Biochemist: The target is an HTH cro/C1-type domain-containing protein from Candidatus Peregrinibacteria, possibly just one domain of it.

Target sequence: MGILVKKVAKNLKELRKQRGITQEEAADLCEMEYKQYQRYESNTLKDMRLSSIEKLAKGFGIEPSDLFAA

The starting binder, an 89-residue minibinder, is our reference until something beats it: SSPEEDDRRDVEAVRRMSRRLLGLSREEAERVAERASRTGNYVAVFGEAAQEALERDPGEFRRRLRRQRPDSSLARTIVAIARAVLALQ

Predicted structure:
Amino acid sequence: MGILVKKVAKNLKELRKQRGITQEEAADLCEMEYKQYQRYESNTLKDMRLSSIEKLAKGFGIEPSDLFAA
Amino acid sequence: SSPEEDDRRDVEAVRRMSRRLLGLSREEAERVAERASRTGNYVAVFGEAAQEALERDPGEFRRRLRRQRPDSSLARTIVAIARAVLALQ
């Protein structure tokens, strides 16, 4: 299911760009460490907790399903 | 919440939803949850289990998914993964 992890990374990048913010600012928005957030936007992601999805969705003001959308 | 508490919540949610949503036995659900916890790859591990359940019995997978009444943010997240797996078909 690497496709789902790639969808999260792509959608995060798009959401961040729409807001015009940096990865560091997005990490603050989602109440997580900069290095942790940076991993979620990367193509080398190997760790994605469900609680991290909750934080990302809450920070961007979206539903979890929006992170998996095409 | 602490990282240890987040892990316990994630593991329990995966264990529960593997049974309720995917129709796995208690033993199978425990193996899915343990693999997710060991690797930290909750989305990929649950997604893989969901894809296998969908391939085994698409009608039952759709039926279980329609009947879900998620009552927590974690349950909604897991349902979102299952819906995404279905959409890949």

Where is the site?

Structural biologist: It spans the target's N-terminus, the loop from Leu45 to Arg49, the helix from Leu50 to Lys55, and Pro64, Ser65 and Phe68. All structures and binding outcomes here are computed, not measured.

Biochemist: Binder Arg9 forms a salt bridge with target Glu54, and Ile81 rests against target Phe68. Does Arg9→Ser/Ile81→Val raise, lower or preserve binding?

Structural biologist: It lowers predicted binding. Val81 still meets Phe68, but Ser9 has no lasting partner. The missing charge pair is a likely cost, though the changes aren't separated here.

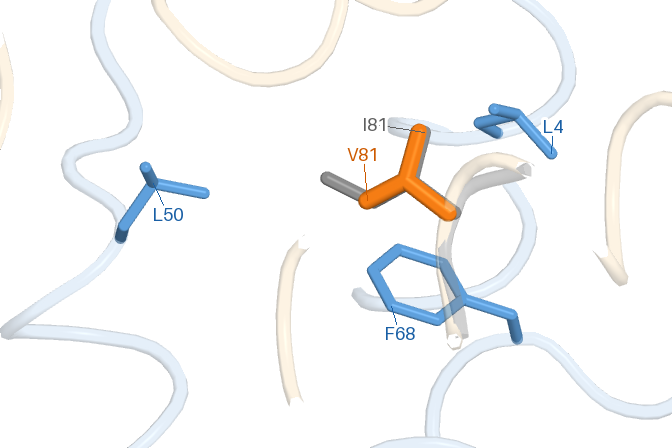
Ile81→Val beside target Leu4, Leu50 and Phe68, with the old side chain gray, the new one orange and target residues blue. Throughout, dashed lines are the polar contacts of just the one model drawn; the description keeps to bonds found in a majority of the models.

Biochemist: Does Arg9→Tyr alone, replacing that same partner of target Glu54, hold the target more firmly than the reference?

Structural biologist: No, less firmly, in the prediction. Tyr9 makes no steady contact, suggesting that length and positive charge matter here and bulk is no substitute.

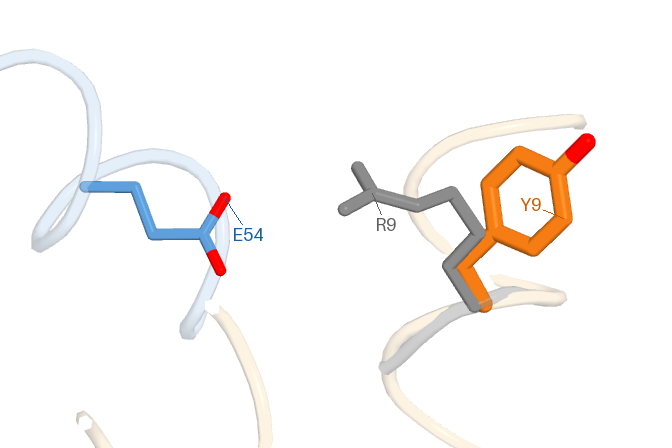
Arg9→Tyr beside target Glu54.

Biochemist: Binder Asn41 touches target Lys46 and hydrogen-bonds to the backbone there and at Asp47. Thr77 lies against target Ile53 and Pro64. Would Asn41→Ala/Thr77→Arg help or hurt?

Structural biologist: It's predicted to hurt badly. No reliable bound arrangement emerges, so contacts can't be read. Removing the amide or forcing a charge into a nonpolar patch could each be responsible.

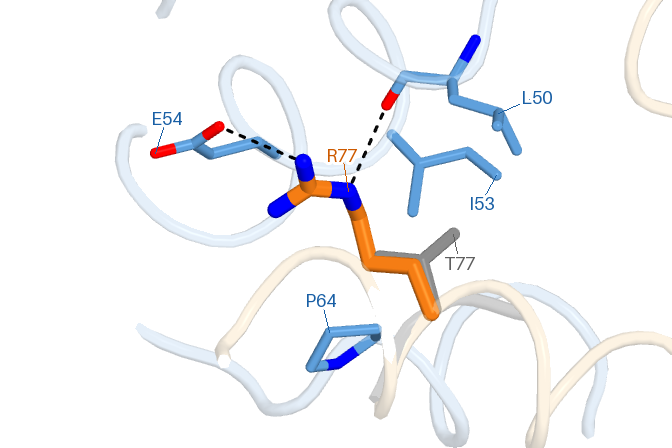
Thr77→Arg with target Leu50, Ile53, Glu54 and Pro64.

Biochemist: Classify the effect on binding of Thr77→Ile, at that same spot against target Ile53 and Pro64.

Structural biologist: Increased, by prediction, so this becomes the reference. Ile77 keeps both contacts and adds target Glu54. It retains threonine's branched shape without the hydroxyl, which probably suits this largely nonpolar surface.

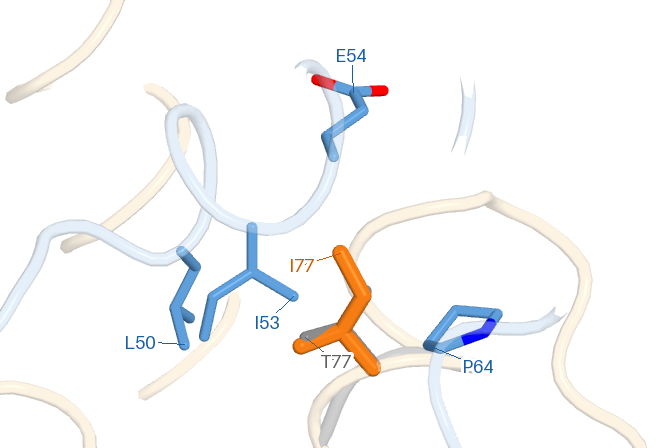
Thr77→Ile among target Leu50, Ile53, Glu54 and Pro64.

Biochemist: Binder Ala44 has a backbone hydrogen bond to target Asp47, and Ile77 touches target Ile53, Glu54 and Pro64. Ala44→Phe/Ile77→Tyr: keep or toss?

Structural biologist: Toss; modelled binding worsens sharply. Phe44 meets target Met1 and Gly2, and Tyr77 keeps the same neighbors. But binder Asp10 loses a hydrogen bond to target Ser51, and binder Ser73 leaves Glu54. Either ring may wedge the surfaces apart.

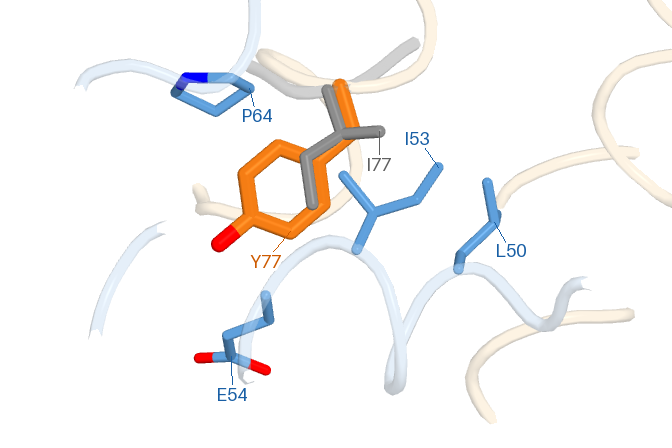
Ile77→Tyr with target Leu50, Ile53, Glu54 and Pro64.

Biochemist: What does Ala44→Trp/Val85→Tyr do? Binder Ala44 has that bond to target Asp47, and Val85 contacts target Met1.

Structural biologist: It weakens predicted binding. Trp44 reaches Met1, Tyr85 only grazes it, and binder Val43 loses target Leu4. Together the rings may crowd the target's N-terminus.

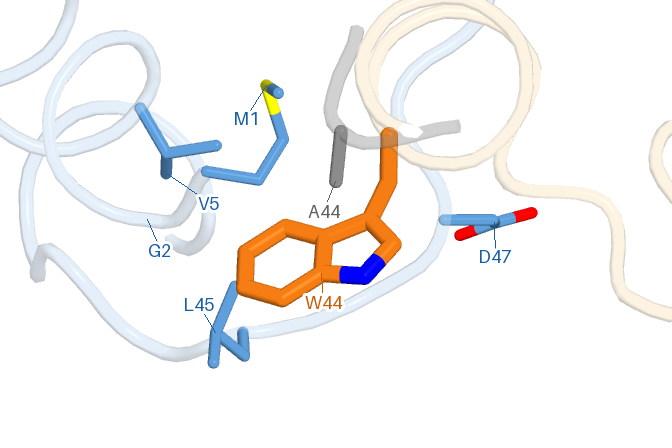
Ala44→Trp near target Met1, Gly2, Val5, Leu45 and Asp47.

Biochemist: Binder Met17 has no steady target contact, while Ile78 touches target Leu50. Does Met17→Gln/Ile78→Ala raise, lower or preserve binding?

Structural biologist: It raises predicted binding, and both changes enter the reference. Neither new residue holds a target contact, and binder Asp10 and Tyr42 lose Leu50. However, Asp10 now lies against target Arg49, binder Asp6 pairs with target Lys55, and binder Gly40 gains a backbone bond to Asp47. The binder may settle differently, but neither change can be credited alone.

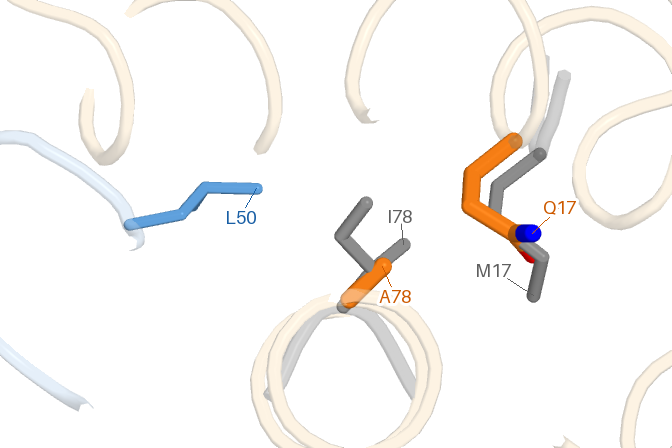
Ile78→Ala and Met17→Gln with target Leu50.

Biochemist: Binder Ala44 now just brushes target Met1 and Leu45, and Ile77 touches target Leu50, Ile53, Glu54 and Pro64. Does Ala44→Leu/Ile77→Val grip more firmly?

Structural biologist: No, about as firmly in the model, so the reference stands. Leu44 meets Met1, and Val77 keeps all of isoleucine's partners. Valine's similar branching probably lets it stand in.

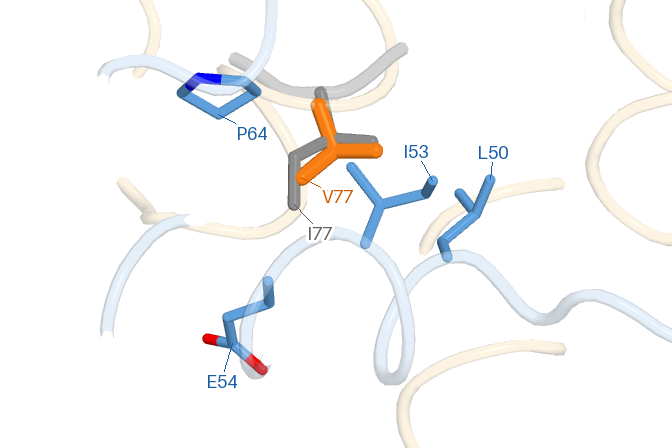
Ile77→Val among target Leu50, Ile53, Glu54 and Pro64.

Biochemist: Ala13, in the binder's first helix, skims target Leu50. Would Ala13→Leu help or hurt?

Structural biologist: Hurt, the prediction says. Leu13 does contact Leu50, but binder Asp10 loses its salt bridge to target Arg49 and its packing against Ser51. The added bulk may displace the helix's polar contacts.

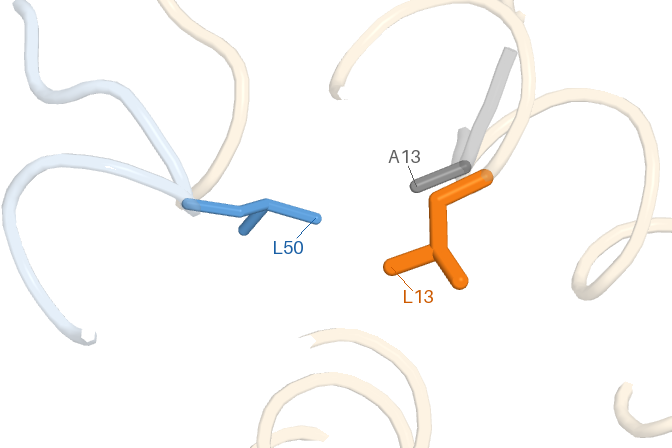
Ala13→Leu beside target Leu50.

Biochemist: Binder Val14 touches target Leu50, and Glu48 grazes target Met1. How would you classify Val14→Met/Glu48→Asp?

Structural biologist: Predicted binding is essentially unchanged. Met14 keeps Leu50 and Asp48 bonds to Met1's backbone, while binder Gly40 and Asn41 lose bonds to target Asp47 and Lys46. Gains and losses may cancel.

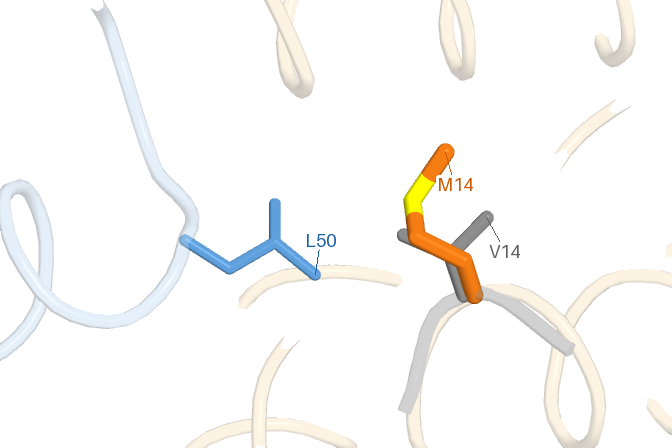
Val14→Met beside target Leu50.

Biochemist: Binder Leu74 sits against target Leu50 and Glu54. Leu74→Phe: keep or toss?

Structural biologist: Toss; computed binding worsens. Phe74 adds target Ser51, but binder Asp6 loses both Ser51 and Lys55. The ring seems to intrude on space the first helix needs.

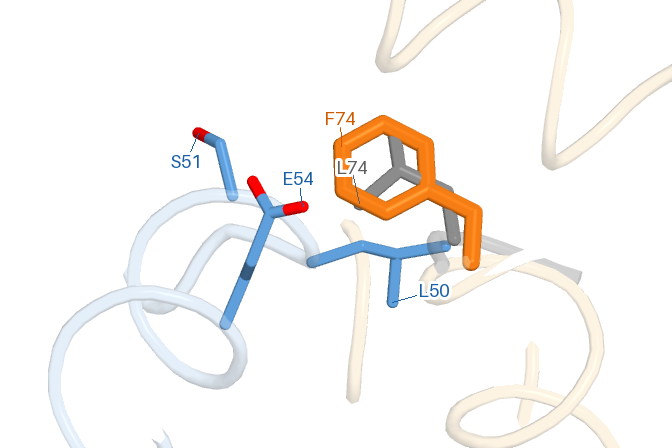
Leu74→Phe with target Leu50, Ser51 and Glu54.

Biochemist: Binder Tyr42 shares a backbone hydrogen bond with target Met48 and leans on Arg49. What does Tyr42→Leu do?

Structural biologist: It greatly weakens predicted binding. Leu42 keeps both contacts, yet binder Asp10 loses Arg49. A flat ring may support arginine's charged group better than leucine can, though the contacts don't fully explain so large a drop.

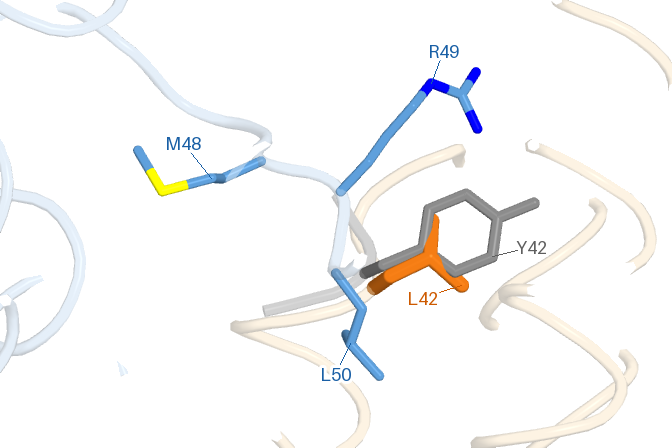
Tyr42→Leu with target Met48, Arg49 and Leu50.

Biochemist: Binder Asp6 touches target Ser51 and pairs with Lys55. Does Asp6→Ser raise, lower or preserve binding?

Structural biologist: It roughly preserves it, as modelled. Ser6 only brushes target Arg49 and Ser51, and the salt bridge from binder Asp10 to Arg49 goes too. These pairs seem individually less decisive than they look, perhaps because water competes for them.

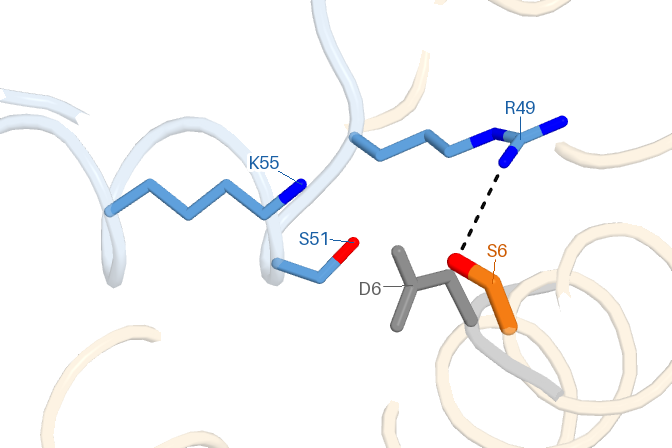
Asp6→Ser near target Arg49, Ser51 and Lys55.

Biochemist: With Asp6 still against target Ser51 and Lys55, and binder Gly40 bonded backbone to backbone with target Asp47 and Met48, does Asp6→Glu/Gly40→Glu bind more firmly?

Structural biologist: No, less firmly, by prediction. Glu6 keeps the Lys55 bridge, but Glu40 loses the backbone bonds and puts negative charge near Asp47. That makes position 40 the likelier culprit, though it isn't isolated.

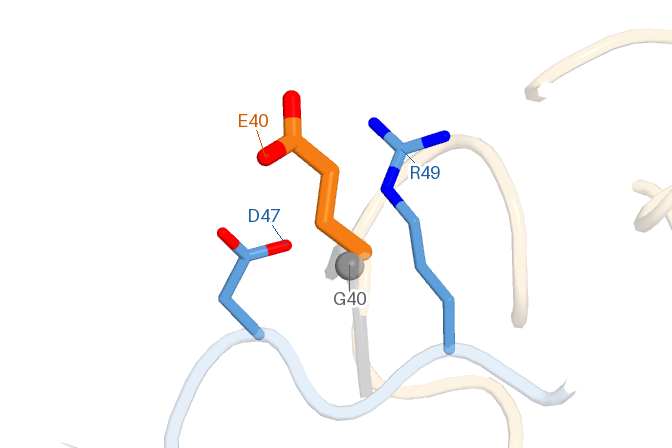
Gly40→Glu near target Asp47 and Arg49.

Biochemist: Binder Glu48 grazes target Met1, and Leu74 meets target Leu50 and Glu54. Would Glu48→His/Leu74→Tyr help or hurt?

Structural biologist: It's expected to hurt. His48 remains marginal, Tyr74 trades Glu54 for target Ser51, and binder Asp6 loses Lys55. The resemblance to Phe74 suggests that a ring fits poorly here.

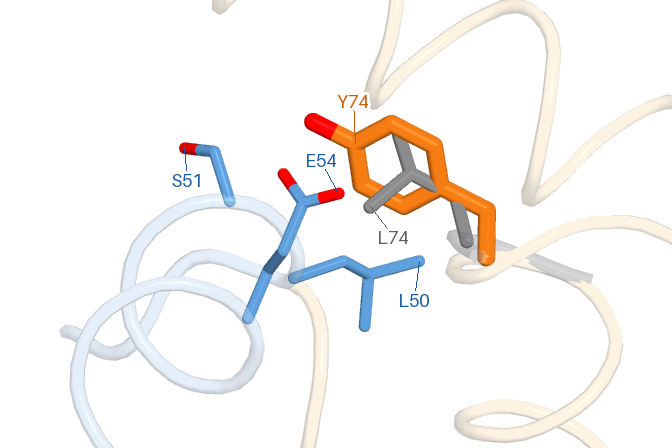
Leu74→Tyr with target Leu50, Ser51 and Glu54.

Biochemist: Binder Arg9 pairs with target Glu54, and Ala84 touches target Phe68. Classify Arg9→His/Ala84→Val.

Structural biologist: Predicted binding is greatly decreased. His9 loses the bridge. Val84 adds target Leu4 and Lys7, but binder Ala80 loses target Pro64, so valine may also prop the helix away.

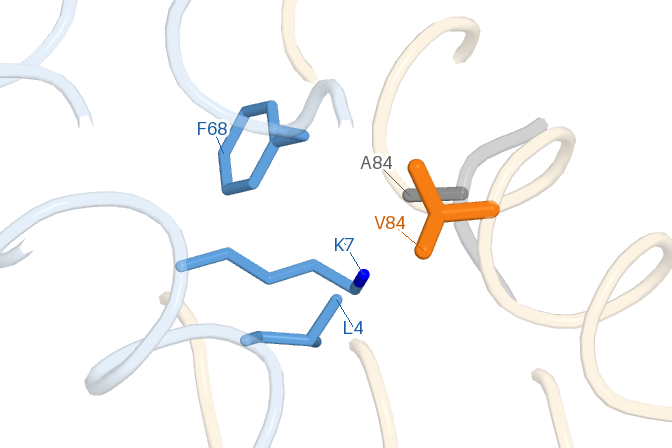
Ala84→Val with target Leu4, Lys7 and Phe68.

Biochemist: Binder Leu74 covers target Leu50 and Glu54, while Ala80 nestles against target Pro64, Ser65 and Phe68. Leu74→Asp/Ala80→Tyr: keep or toss?

Structural biologist: Toss; predicted binding falls steeply. Asp74 has no stable contact, Tyr80 keeps only Pro64, and binder Arg9 loses Glu54. An acid near Glu54 and a ring in alanine's small space are both plausible causes.

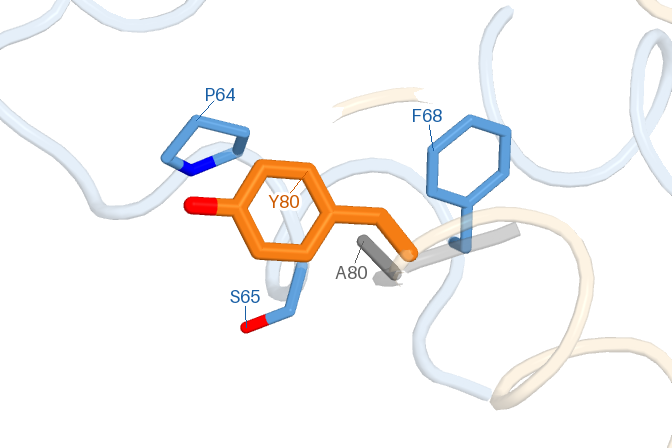
Ala80→Tyr with target Pro64, Ser65 and Phe68.

Biochemist: What does Ala44→Val do, where the alanine lightly touches target Met1 and Leu45?

Structural biologist: Nothing notable; modelled binding holds steady. Val44 meets Met1, while binder Gly40 and Asn41 each lose a bond to the target loop. As in the Leu44 design, reaching Met1 apparently buys little.

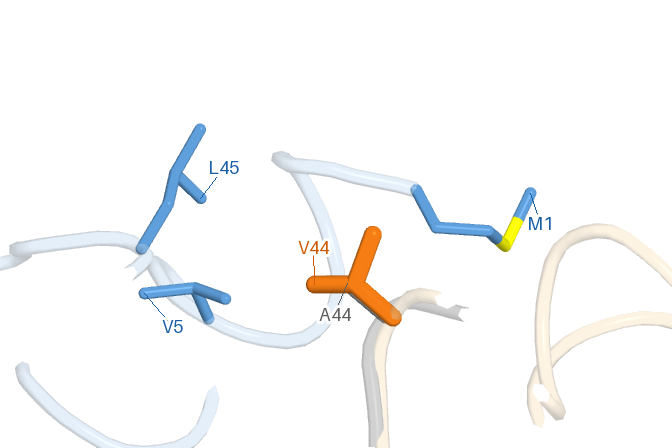
Ala44→Val near target Met1, Val5 and Leu45.

Biochemist: Binder Ile77 touches target Leu50, Ile53, Glu54 and Pro64, and Ala80 touches Pro64, Ser65 and Phe68. Does Ile77→Leu/Ala80→Asn raise, lower or preserve binding?

Structural biologist: It lowers predicted binding a great deal. Leu77 gives up Glu54 and Pro64 for Phe68, and Asn80 keeps only Ser65. Altered branching, a larger polar residue at 80, or both may spoil the fit.

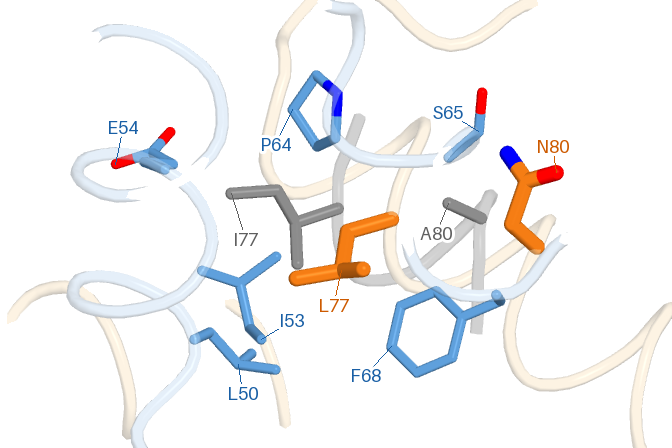
Ile77→Leu and Ala80→Asn with target Leu50, Ile53, Glu54, Pro64, Ser65 and Phe68.

Biochemist: Which design is best overall?

Structural biologist: The one carrying Met17→Gln/Thr77→Ile/Ile78→Ala. Its predicted binding is far better than the start's, with a confidently modelled interface.

Final sequence: SSPEEDDRRDVEAVRRQSRRLLGLSREEAERVAERASRTGNYVAVFGEAAQEALERDPGEFRRRLRRQRPDSSLARIAVAIARAVLALQ

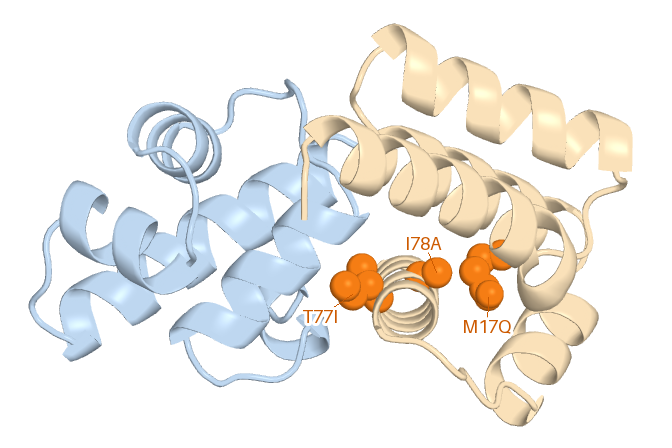
The whole final complex, with the target pale blue, the binder pale orange and side chains that differ from the start as orange spheres.

Biochemist: So what does this target want from a binder?

Structural biologist: The predictions favor a snug nonpolar face on the binder's fifth helix, covering target Leu50, Ile53, Pro64 and Phe68. That means leucine at 74, isoleucine or perhaps valine at 77, and probably alanines at 80 and 84, where larger residues appear only in paired changes. Gln17 and Ala78 are favored together.

They also favor binder Arg9 opposite target Glu54, Tyr42 against Arg49, and acidic Asp7 and Asp10 near that arginine. Binder Gly40 through Val43 hydrogen-bond along the target loop's backbone. Positions 6 and 44 tolerate modest changes.

They argue against extra bulk at 13, rings at 74 and losing Arg9 or Tyr42. Less certainly, they disfavor acids at 40 or 74, rings at 44 or 77, and arginine at 77. An added contact often comes at the expense of others nearby.